Nanobody variants against a SnoaL-like protein

The target was a SnoaL-like domain-containing protein. Its site combined a helix near the N-terminus with a neighbouring strand, where hydrophobic side chains lay among several acidic ones.

Target sequence: MNTTESVLDHHLETFAEQDLTGVMEDYTDGSVVVTNMGTFRGREEIEGLFEDLFAEFADPEATITMDEQLTEGEFGYIIWHAETPENVYEFATDTFYIPDEIIEFQTFAGKVSPKD

Starting nanobody: QVQLVESGGGLVQAGGSLRLSCAASGRTSMIQAMGWYRQAPGKQRELVAAIRGSGETEYGDFVKGRFTISRGNAKNTVYLQMNSLSVEDTAVYYCAASSTLLQPDRKYTDDHMDYWGQGTQVTVSS

All structures and binding effects here were computed, not measured. Numbering runs sequentially along each chain, without an antibody scheme. Each round made one edit to the incumbent, the best design so far, in one of the nanobody's binding loops (CDR1 to CDR3).

Round 1 tried L101V in CDR3. The leucine rested against target L12, A16 and I64 and shared a backbone hydrogen bond with I64. With valine in place, the nanobody was predicted to bind worse. No reliable pose emerged, but a shorter side chain may have failed to span helix and strand.

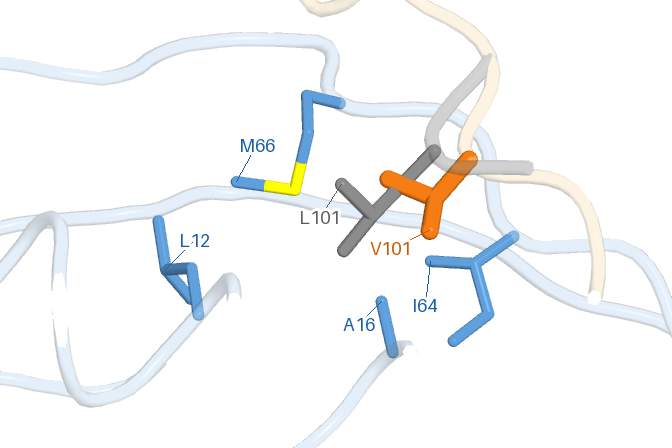
L101V beside target L12, A16, I64 and M66, with the old side chain gray, the new one orange and target residues blue. These views use one predicted model apiece and draw its polar contacts as dashes; some don't hold up in repeat predictions, and the text doesn't count them.

Round 2 made R106Q in CDR3, where arginine hydrogen-bonded to the backbone of target P60. Predicted binding held, and the incumbent stayed. Glutamine kept that bond, suggesting the charge was dispensable, although binder S54 lost its packing against target E13 and binder Q103 its bond to target A58.

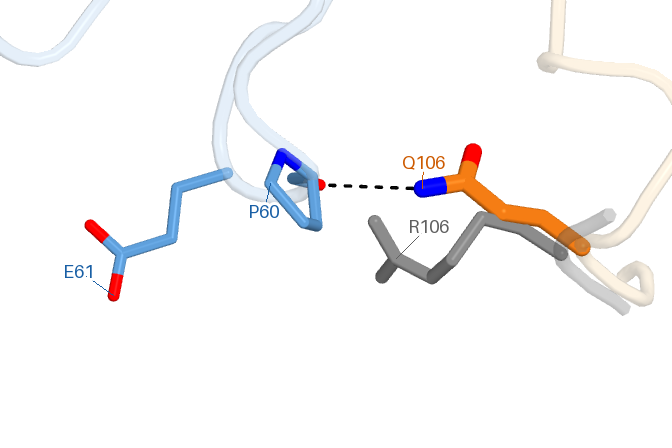
R106Q beside target P60 and E61.

Round 3 tested L101W, replacing the leucine that met target L12, A16 and I64. Modelling suggested looser binding than the incumbent's. The pose was uncertain, though tryptophan's rings may simply have been too bulky.

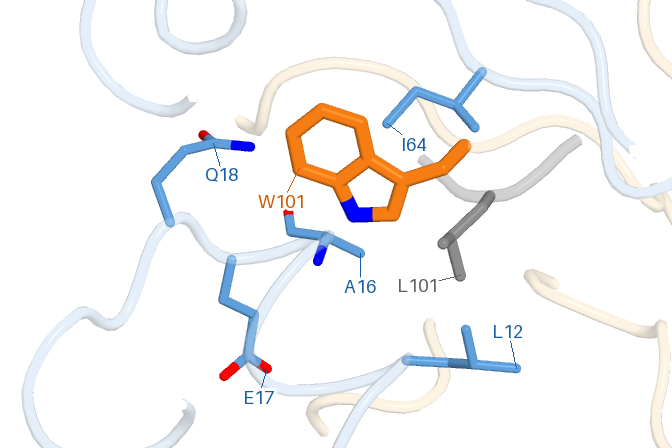
L101W with target L12, A16, E17, Q18 and I64.

Round 4 put L101R at the same hydrophobic contact. This nanobody was expected to bind worse. It could not be placed with confidence; burying a charge among nonpolar side chains would probably be costly.

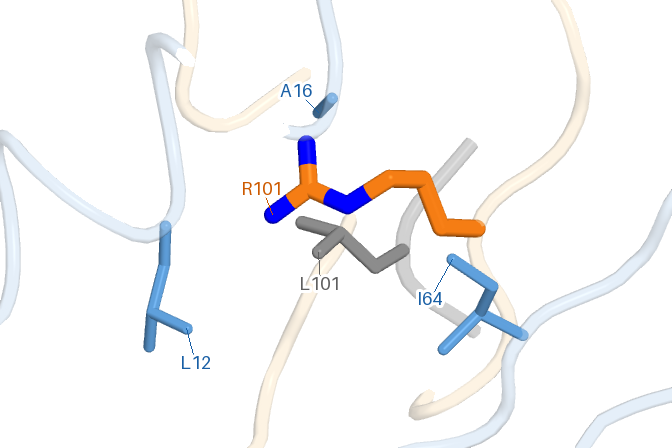
L101R near target L12, A16 and I64.

Round 5 offered that patch a flexible, nonpolar side chain with L101M. Computed binding worsened, again without a dependable pose, and leucine stayed. Since methionine is similar in size, leucine's branched shape probably mattered along with its hydrophobicity.

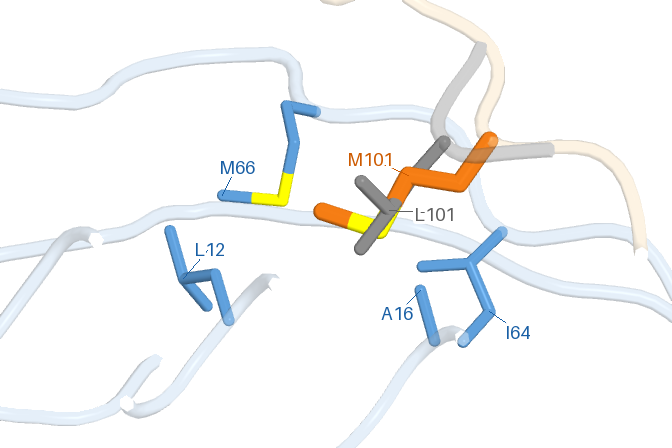
L101M with target L12, A16, I64 and M66.

Round 6 reversed a CDR3 charge with D105K, at an aspartate that had no lasting target contact. The modelled complex suggested tighter binding, and the edit was carried forward. Lysine found no steady partner either, though binder M30 gained packing against target E68. The contacts did not clearly explain the gain, but a positive charge may have suited the acidic site.

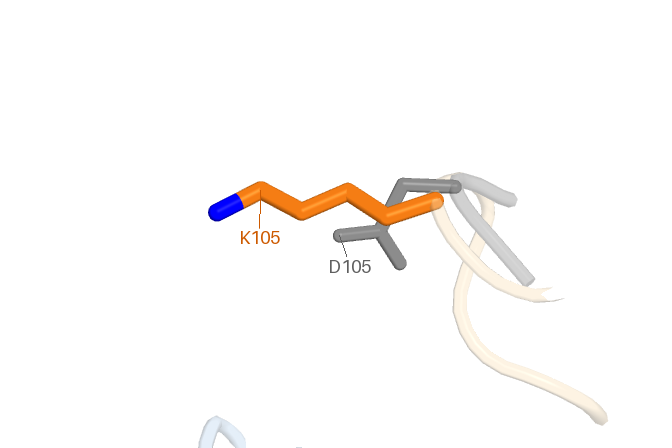
D105K, with no target residue close enough to draw.

Round 7 made Q103G in CDR3, removing a side chain that hydrogen-bonded to the backbone of target F57, A58 and D59. With glycine, the nanobody was predicted to bind far better, and it became the incumbent.

G103 only grazed target E13, A16 and E17, but contacts shifted elsewhere. Binder L101 added packing against target M66. Binder S29 gained a hydrogen bond to target E68, and its bond to target Q69 became backbone-to-backbone, while binder M30 lost its packing against target M66 and E68. Glycine's small size or flexibility probably let the nanobody settle better along the strand.

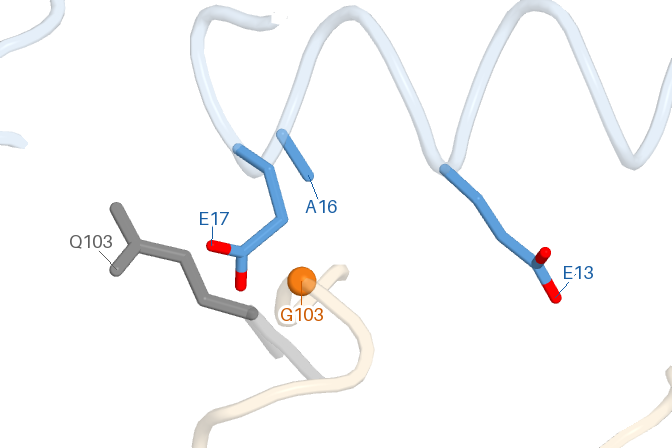
Q103G near target E13, A16 and E17, with the old binder laid onto the new pose.

Round 8 tried G103K, where glycine lightly brushed the target helix. Predicted binding worsened sharply, so glycine remained. Lysine hydrogen-bonded to target Q18 and the backbone of F57, and binder P104 gained packing against target A16. Both glutamine and lysine thus made bonds here yet trailed glycine badly, suggesting that accommodating a long side chain cost more than its bonds repaid.

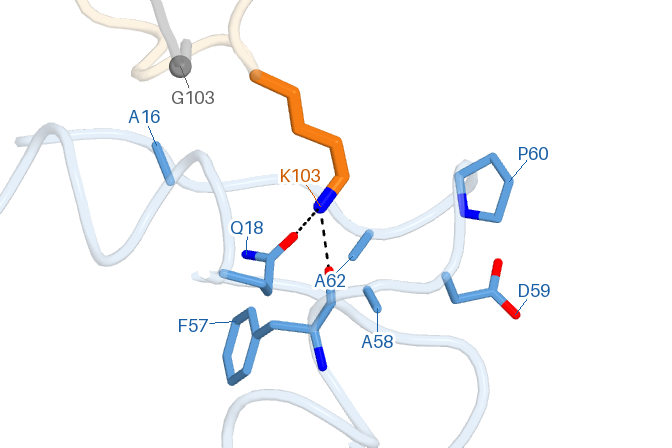
G103K among target A16, Q18, F57, A58, D59, P60 and A62.

Round 9 moved to CDR2 with G53R, at a glycine that scarcely reached target M1 and D9. The model indicated tighter binding, and the edit joined the incumbent. Arginine lay against target Q69 and hydrogen-bonded to its backbone, while binder K75, in the framework, gained a salt bridge to target E5. The long side chain probably supplied another anchor on the strand.

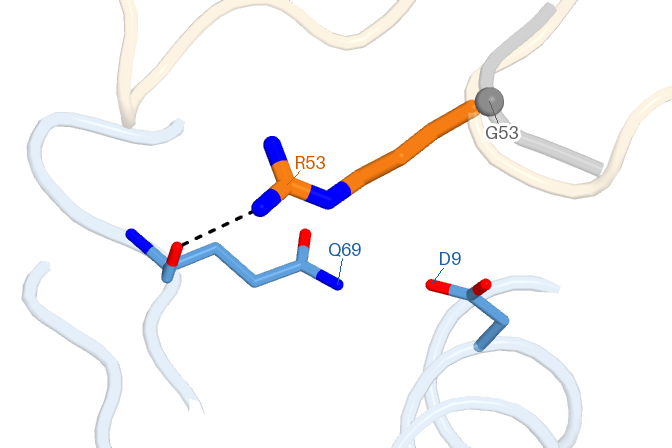
G53R beside target D9 and Q69.

Round 10 made M30S in CDR1, where methionine now leaned on target D67. With serine, the nanobody was expected to bind about the same, and the edit was not kept. Serine preserved the contact, so methionine's length seemed unnecessary.

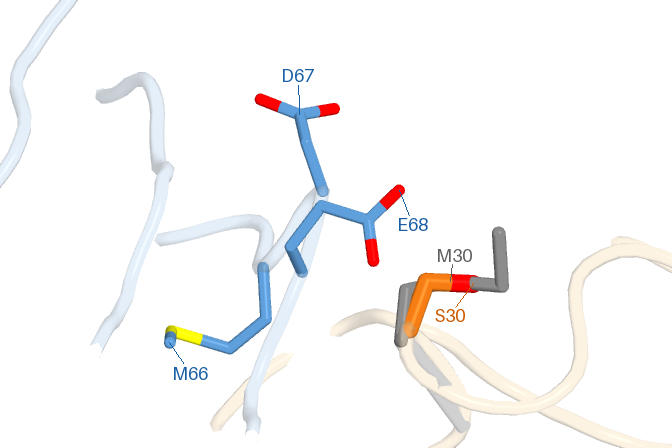
M30S with target M66, D67 and E68.

Round 11 tested R53S, replacing the arginine that held target Q69. Computed binding weakened, and arginine stayed. Serine only skimmed target M1, and the salt bridge between binder K75 and target E5 disappeared. Like glycine, serine was probably too short to reach the strand.

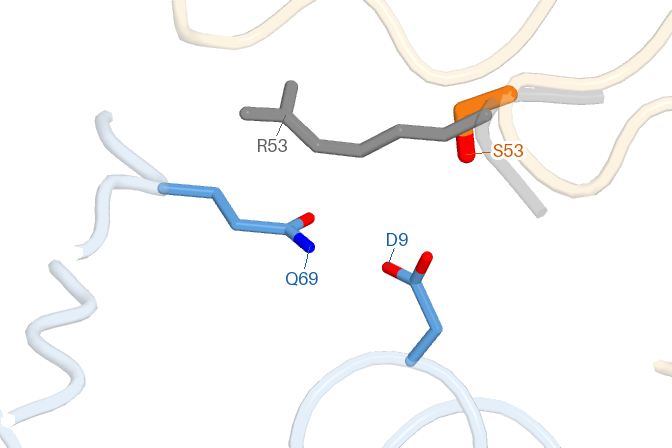
R53S beside target D9 and Q69.

Round 12 tried S99R in CDR3, where serine shared a backbone hydrogen bond with target M66. The modelled complex suggested essentially unchanged binding, leaving the incumbent in place. Arginine kept the bond, packed against target T65 and formed a salt bridge with target D67, but binder S29 lost its backbone bond to target Q69. The gains and the loss may have cancelled.

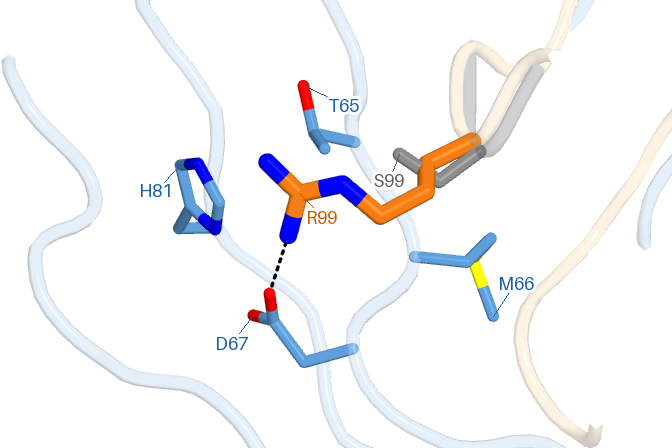
S99R with target T65, M66, D67 and H81.

Round 13 made S99T at the same backbone pairing with target M66. With threonine, predicted binding was about the same, and serine stayed. The pairing survived, while binder S29 again lost its backbone bond to target Q69. Position 99 probably tolerated different side chains because it worked through its backbone.

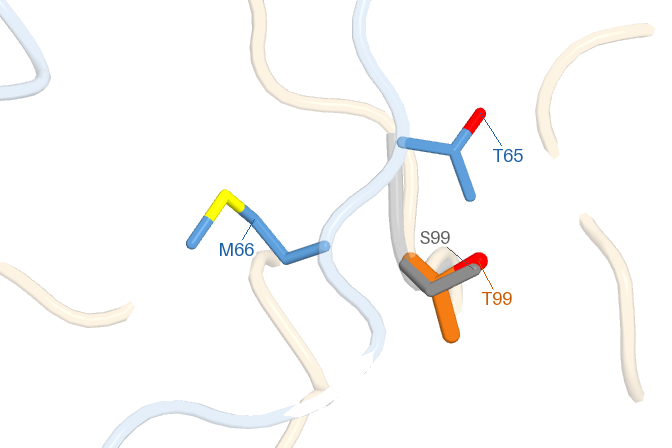
S99T near target T65 and M66.

Round 14 tested T100S in CDR3, at a threonine in faint contact with target I64. Computed binding held, and the incumbent stood. Serine just brushed target I64 and T65, suggesting that threonine's methyl group had contributed little.

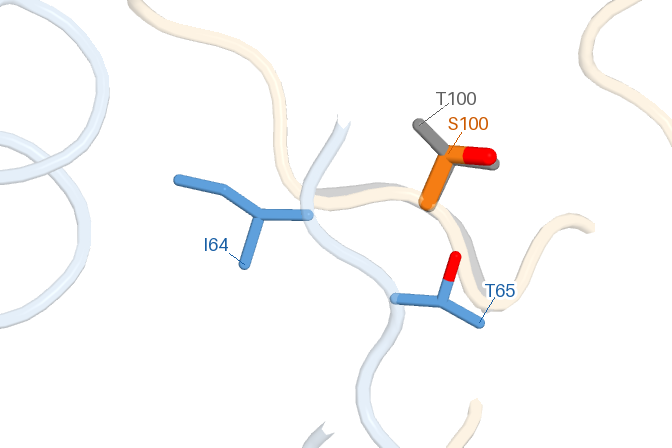
T100S beside target I64 and T65.

Round 15 made L102I in CDR3, where leucine grazed target A16. Modelling suggested no real change in binding, so leucine was retained. Isoleucine touched A16 just as lightly, and side-chain branching probably mattered little at so marginal a contact.

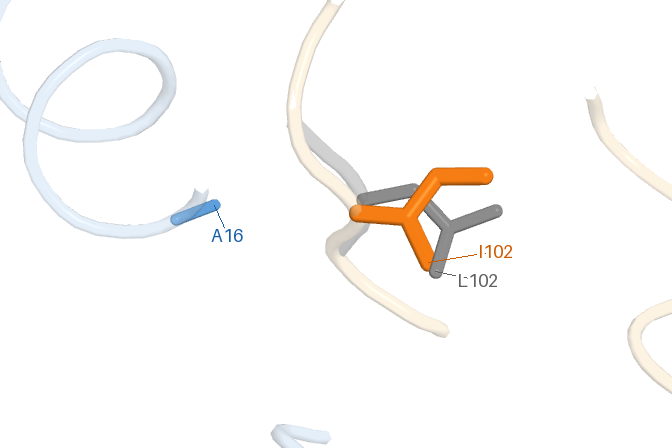
L102I beside target A16.

The best design overall carried G53R, Q103G and D105K. It was predicted to bind far better than the start, with a confidently modelled interface. In that complex, binder K105 lay against target E17 and made a backbone hydrogen bond to it, contacts not seen when the lysine was introduced.

Best design: QVQLVESGGGLVQAGGSLRLSCAASGRTSMIQAMGWYRQAPGKQRELVAAIRRSGETEYGDFVKGRFTISRGNAKNTVYLQMNSLSVEDTAVYYCAASSTLLGPKRKYTDDHMDYWGQGTQVTVSS

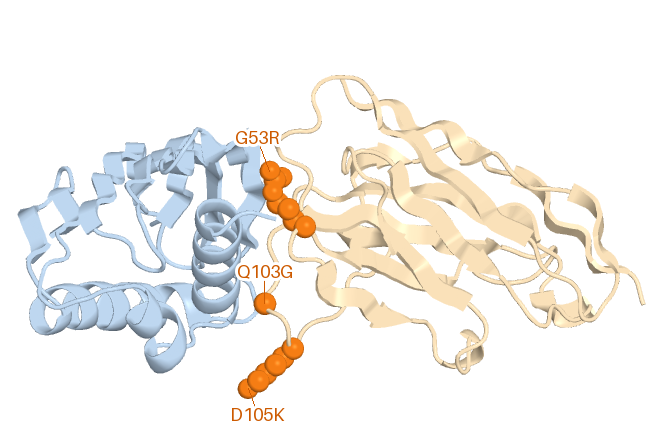
The whole final complex, with the target pale blue, the binder pale orange and side chains that differ from the start as orange spheres.

For this target, the predictions favored a binder that followed the strand while covering the adjacent helix. Binder L101, S99 and S29 paired through their backbones with target I64, M66 and Q69, respectively. Binder R27 and K75 formed salt bridges with target E68 and E5, while binder Q32 met the strand and S54 and P104 met the helix, though those five positions were never edited.

The favored binder residues were leucine at 101, fitted against target L12, A16, I64 and M66; glycine at 103; arginine at 53, long enough to reach target Q69; and lysine over aspartate at 105. Binder positions 30, 99, 100, 102 and 106 tolerated the edits tried. The predictions argued against changing the size, shape or charge of L101, against a small residue at 53, and against long side chains at 103, even ones that added hydrogen bonds.